Researcher: The target is RNA pyrophosphohydrolase from Legionella pneumophila, and the binder is a helical minibinder of 65 residues.

Target sequence: MVIDRAGYRLNVGIILVNDSDRVFWGRRSGHDAWQFPQGGLAPGETAMQAMYRELHEEVGLDKGDVEILGSTRRWLKYRLPKQYLRHGSEPLVIGQKQKWYLLKLVTSEQKVRLDLSDSPEFDSWRWVDFHEPEQQVIFFKRQVYIQALKELEPLLKKERRTPYGLKRKRGNQRA

Starting binder: SLEEQYNRLLDLADALYASIRQGRARDGRFSPDMSDAELEEVFSEMFSAHADDPEALFDEFEAAL

Modelled complex:
Amino acid sequence: MVIDRAGYRLNVGIILVNDSDRVFWGRRSGHDAWQFPQGGLAPGETAMQAMYRELHEEVGLDKGDVEILGSTRRWLKYRLPKQYLRHGSEPLVIGQKQKWYLLKLVTSEQKVRLDLSDSPEFDSWRWVDFHEPEQQVIFFKRQVYIQALKELEPLLKKERRTPYGLKRKRGNQRA
Amino acid sequence: SLEEQYNRLLDLADALYASIRQGRARDGRFSPDMSDAELEEVFSEMFSAHADDPEALFDEFEAAL
């Protein structure tokens, strides 16, 4: 893993939306705890390379399945409560700093695969309202989720009502 | 490895938090209506008590799940 001089692990997060601007919300394998797809950068990896690798490994989607709507301009940081993991006298990791990508699914949600990794991150997933994750996530991650969702939300295009005959607007809606 | 330990710590912390909010935690220090500030203080104490012993910290989280 890549750790900066301040002790933050370099990381990416994925906010994947559907045509209704609902977000992919994954259940951690073996726990009833939910999160966005995320992962640390490998040495020499760019944030975008890490994002596509995590998208494939954790969600089973590739570049052609998504449109990048944007990313956060800065690293968003969180720390573990009070203390950090140590080896000897030096702190090794005190938290994470994350770049967040807003992706729109442009193919079928049936292409989602949670089982491509030998150690799957998620065992289930669902679409939830865009801001719902802020309510569910553990307290030390909450401000990063709030900030990422707030910064990226304007990049969602408003759907206009269109004349009769356009199909795109009501894609995955049940009605 | 250090990355595996770090990932496991985050996984257990997320799982414990979810269990507390759902009223399923097995440790009497927790209730689902505790404020996030109260929970942050308890989590900070757990981290401090085991700062140099990651396996003991993991054991405490697992016992509380």

What is the site like?

Modeller: It mixes basic target residues, including R9, R28, K141 and R142, with nonpolar patches around L80, P81, F139 and F140. The binder meets it mainly through its first two helices. All structures and outcomes here are computed, not measured.

Researcher: Each trial is compared with the working design, the best so far, initially the starting binder. What does A13->F + Y17->L + D52->Y do?

Modeller: It is predicted to diminish binding sharply. In helix 1, A13 rests against the target's F140, while Y17 covers V137, I138 and F139 and hydrogen-bonds to R142. Loop residue D52 pairs with the target's R86. The variant cannot be placed reliably, so crowding by the larger F13 is only one possible cause.

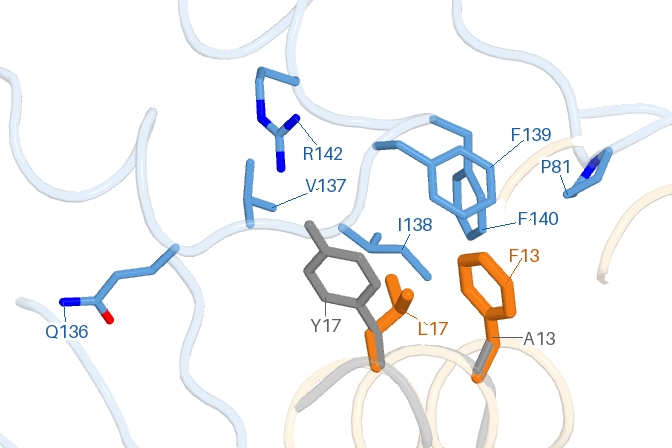
Y17->L + A13->F overlaid on the earlier pose, with old side chains gray, new ones orange, and target residues including F139, F140 and R142 blue. The close-ups each come from a single predicted structure, whose polar contacts are dashed; the discussion ignores those that don't recur across predictions.

Researcher: And E3->D + Y6->G + E40->R?

Modeller: That variant is far less likely to bind, by the model. D3 keeps the salt bridge to the target's R9, and R40 still meets its F139. Glycine, however, removes the helix 1 ring that lies against the target's R9, L80, V93 and Q96, and the binder shifts. Lost packing and a floppier helix plausibly contribute.

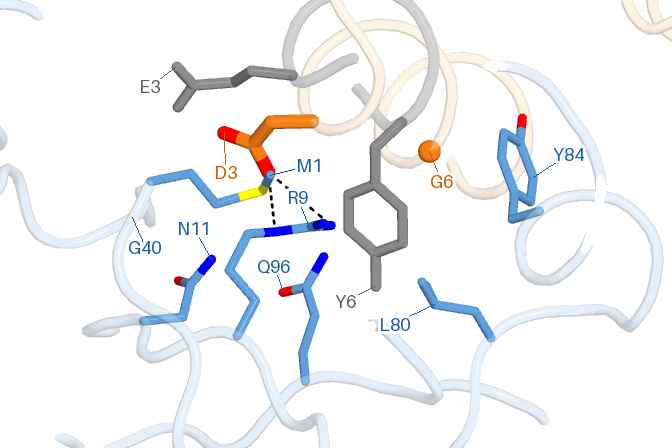
Y6->G + E3->D near the target's R9, L80, Y84 and Q96.

Researcher: What about Q5->M + P54->R?

Modeller: The pair is predicted to diminish binding. In helix 3, position 54 trades packing against the target's L85 for a salt bridge with its E90. Binder positions 5 and 9 also lose touch with that leucine, so the new charge pair may not repay the lost nonpolar contact.

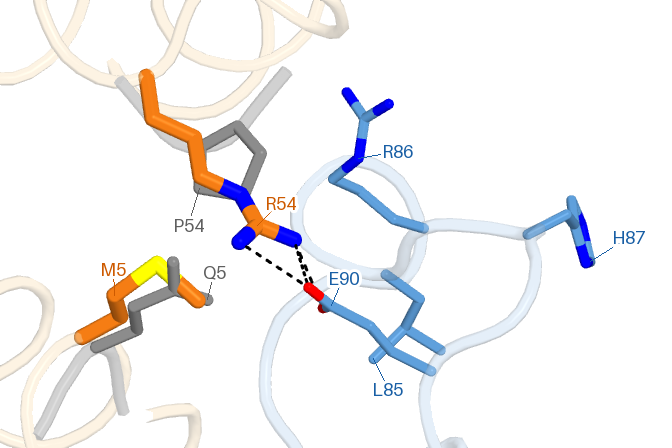
P54->R + Q5->M beside the target's L85, R86 and E90.

Researcher: How does L2->K + F43->M + S44->T fare?

Modeller: By the model, it is much less likely to bind. L2 nestles among the target's M1, H87 and L92, whereas lysine only grazes S89. In helix 2, M43 loses the target's P81, and T44 moves from its K82 to Q83. Thinner hydrophobic packing is a reasonable explanation.

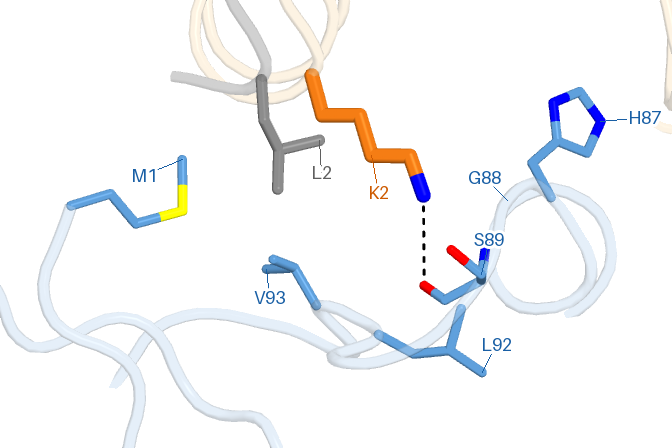
L2->K with the target's M1, H87, S89 and L92.

Researcher: What happens with D11->Q + S44->L + A51->Y?

Modeller: These mutations are predicted to diminish binding greatly. Q11 stays against the target's R28 but loses the salt bridge. L44 adds contact with the target's P81, and Y51, in a loop, finds no stable partner. The contacts don't single out a cause.

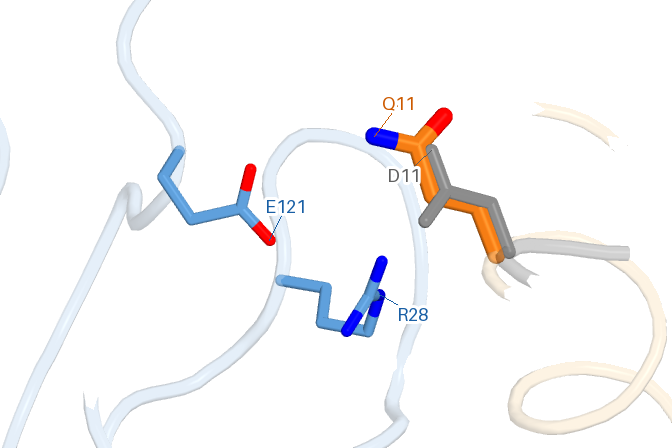
D11->Q near the target's R28 and E121.

Researcher: And E3->M + F43->Y?

Modeller: This design is far less likely to bind, by the model. M3 spreads across the target's M1, I3, R9 and V93 but cannot form glutamate's salt bridge to R9. Y43 loses the target's P81, perhaps because its hydroxyl suits that nonpolar spot poorly. Either loss could matter.

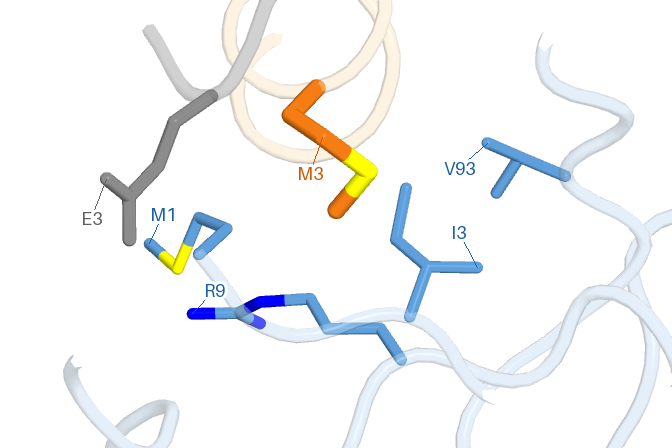
E3->M among the target's M1, I3, R9 and V93.

Researcher: What does L9->E + A15->K do?

Modeller: It is predicted to diminish binding steeply. In helix 1, E9 swaps contact with the target's L85 for a salt bridge to R86. K15 gains a backbone hydrogen bond with the target's H31 but brings positive charge near R28. Repulsion and lost packing may outweigh the gains.

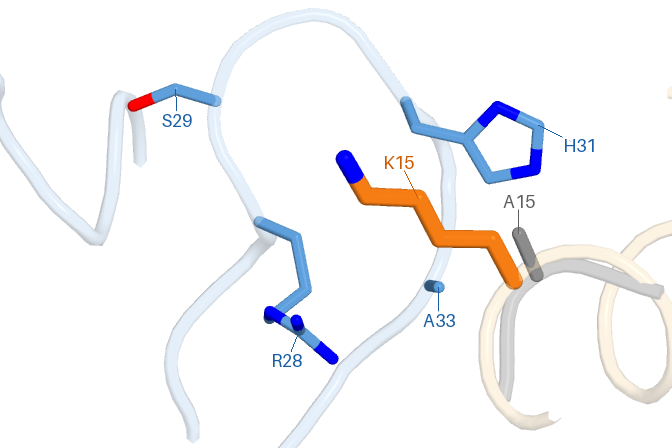
A15->K beside the target's R28 and H31.

Researcher: How about D14->E + A18->D + F47->N?

Modeller: The result is much less likely to bind, by the model, and has no dependable pose. In the working design, D14 pairs with the target's R28 and K141, A18 sits against its A33, and F47 covers its L80, P81 and Q83. Putting polar groups at those nonpolar positions could be costly.

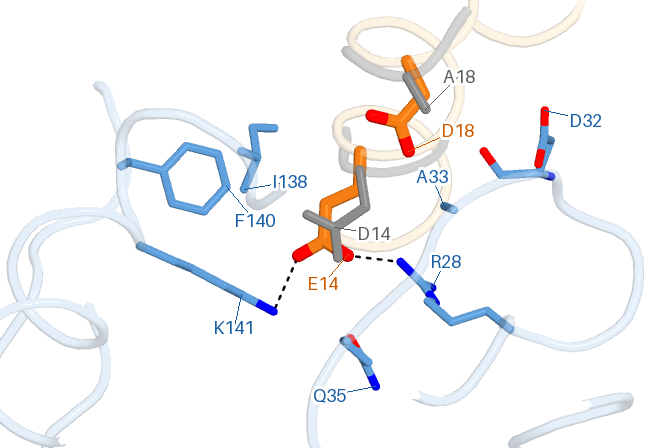
D14->E + A18->D near the target's R28, A33 and K141.

Researcher: And Y17->N + D36->E + D52->N?

Modeller: Together they are predicted to diminish binding. N17 hydrogen-bonds to the backbone of the target's Q136 and keeps I138, but gives up V137, F139 and R142. E36 preserves aspartate's contacts, while N52 loses the salt bridge to the target's R86. The missing ring and charge are both suspects.

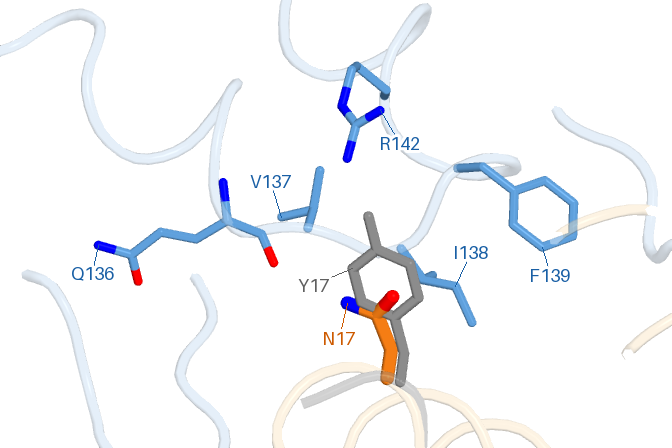
Y17->N with the target's Q136, I138, F139 and R142.

Researcher: What comes of Y6->R + E40->L?

Modeller: By the model, the binder is far less likely to bind, and its placement is uncertain. Arginine replaces a ring lying against the target's R9, so repulsion is conceivable. The effect of leucine, where glutamate meets the target's F139, cannot be separated out.

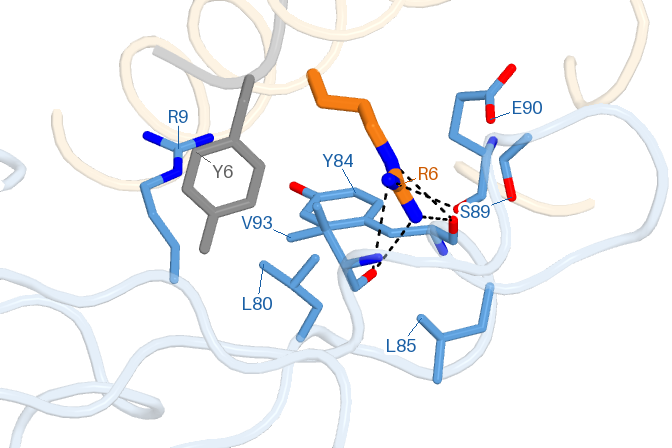
Y6->R near the target's R9, L80 and V93.

Researcher: What about A13->E + E40->Y?

Modeller: This pair is predicted to diminish binding severely. The original residues meet the target's F140 and F139 respectively, but no trustworthy arrangement emerges for their replacements. Since phenylalanine at 13 also accompanies a large drop, space there may be tight, though neither substitution is tested alone.

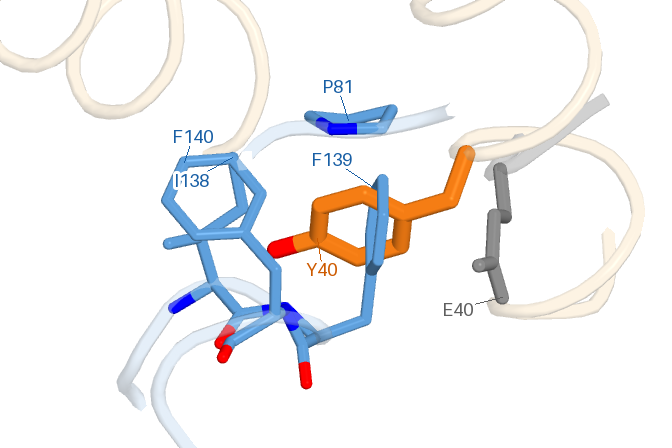
E40->Y overlaid on the earlier pose, beside the target's P81 and F139.

Researcher: And A15->L + D36->G + S44->Y?

Modeller: That combination is much less likely to bind, by the model. Glycine removes the helix 2 side chain that touches the target's F139 and pairs with its R142. The other mutations add bulk where small residues meet the target's H31 and K82. Without a reliable pose, the cause stays open.

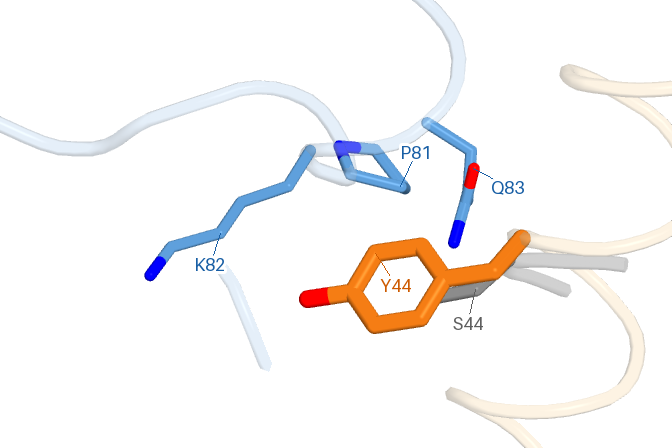
S44->Y with the target's P81, K82 and Q83.

Researcher: How does D14->F + F47->T turn out?

Modeller: It is predicted to diminish binding strongly. F14 cannot form salt bridges with the target's R28 and K141, and T47 offers far less surface to its L80 and P81. This is reasoning from the old contacts, as the new pose is unresolved.

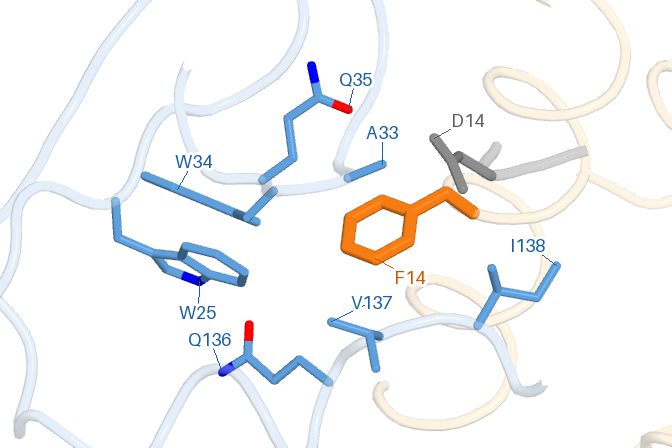
D14->F near the target's W25, A33, Q35 and I138.

Researcher: What about D11->S + F47->W?

Modeller: This variant is more likely to bind, by the model, and becomes the working design. In helix 2, W47 lies across the target's L80, P81 and K82, where a broader ring may fit better. S11 gives up the salt bridge to the target's R28 but also removes a negative charge near its E121. Either mutation could be responsible, and that bridge appears dispensable.

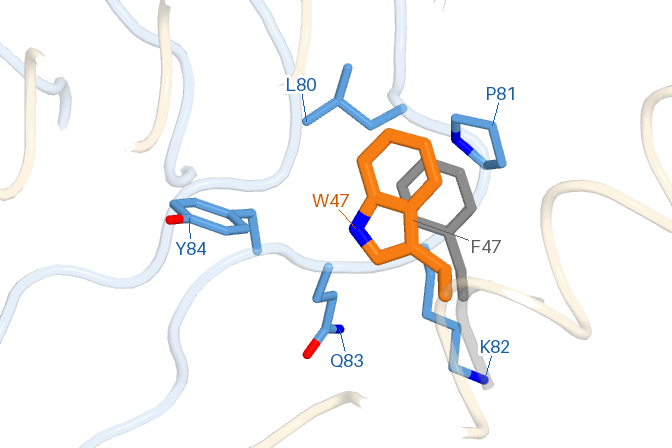
F47->W beside the target's L80, P81 and K82.

Researcher: On that background, what does D14->S + E40->Y do?

Modeller: It is predicted to diminish binding, so neither mutation is kept. S14 only brushes the target's R28 and K141, losing aspartate's salt bridges. Y40 retains the target's F139 and adds P81, although the binder's F43 loses the target's I138. The missing charge seems the likelier cause.

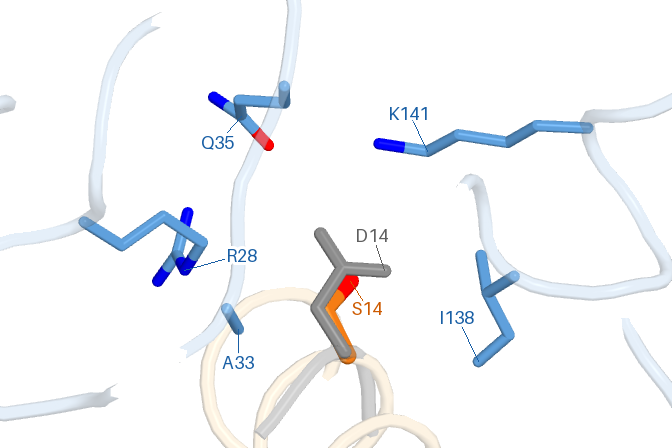
D14->S near the target's R28, I138 and K141.

Researcher: And Q5->D + E40->Y + V42->A?

Modeller: These are predicted to boost binding, and all join the working design. Y40 lies against the target's P81 and F139 and hydrogen-bonds to the backbone of its L80. D5 only skims the target, and position 42 has no lasting contact before or after. Tyrosine is thus a plausible contributor, though not isolated, which strengthens the suspicion about S14 in the previous trial.

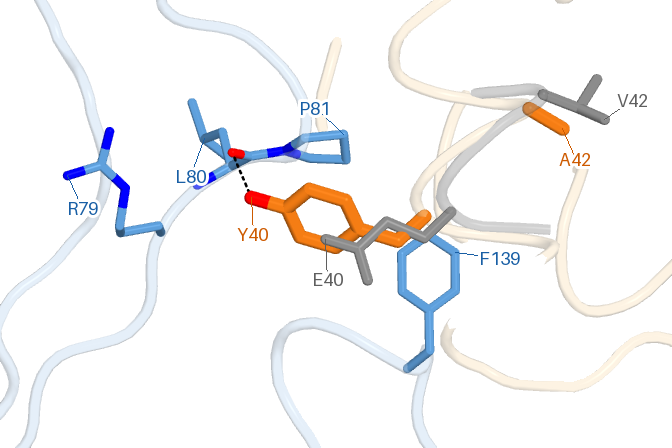
E40->Y + V42->A with the target's L80, P81 and F139.

Researcher: What happens with Y6->F + R26->K + F61->M?

Modeller: By the model, this design is more likely to bind, so the mutations are carried forward. F6 keeps the target's R9, L80, V93 and Q96 while losing M1 and Y84, suggesting the hydroxyl is unnecessary. Nearby, the binder's L2 gains a backbone hydrogen bond with the target's H87. Positions 26, in a loop, and 61, in helix 3, make no consistent contact either way, so the gain has no clear single source.

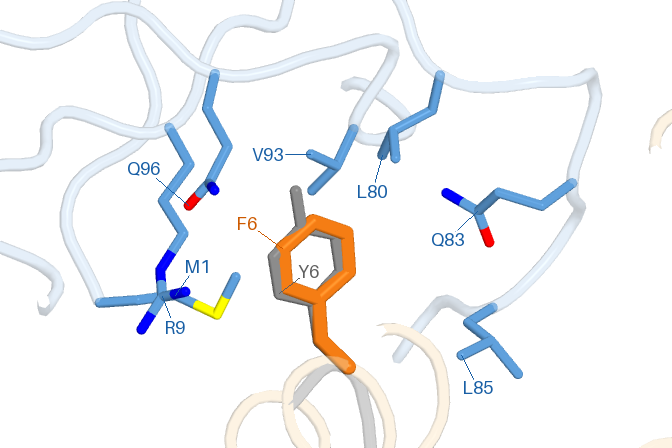
Y6->F among the target's R9, L80, V93 and Q96.

Researcher: Which design is best overall?

Modeller: The one carrying Q5->D + Y6->F + D11->S + R26->K + E40->Y + V42->A + F47->W + F61->M. By the model, it is far more likely to bind than the starting binder.

Final sequence: SLEEDFNRLLSLADALYASIRQGRAKDGRFSPDMSDAELYEAFSEMWSAHADDPEALFDEMEAAL

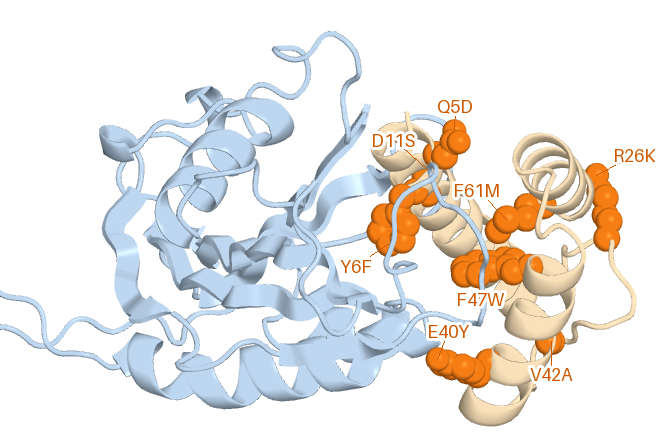
The whole final complex, with the target pale blue, the binder pale orange and side chains that differ from the start as orange spheres.

Researcher: So what does this target want from a binder?

Modeller: The predictions favor aromatic packing supported by well-placed acids, although mutations always come in groups, so individual preferences are inferred. On helix 1, that means a ring at 6 against the target's R9, L80 and V93, and tyrosine at 17 along its V137 to F139. On helix 2, it means tyrosine at 40, phenylalanine at 43 and tryptophan at 47 around the target's L80, P81 and F139.

Acids are favored at binder position 3 for the target's R9, at 14 for its R28 and K141, and at 36 for its R142. Leucines at 2, 9 and 10 and proline at 54 supply further nonpolar contact. The predictions argue against bulk or charge in place of the binder's alanines at 13, 15 and 18, positive charge beside the target's arginines, and trading established packing for a new salt bridge.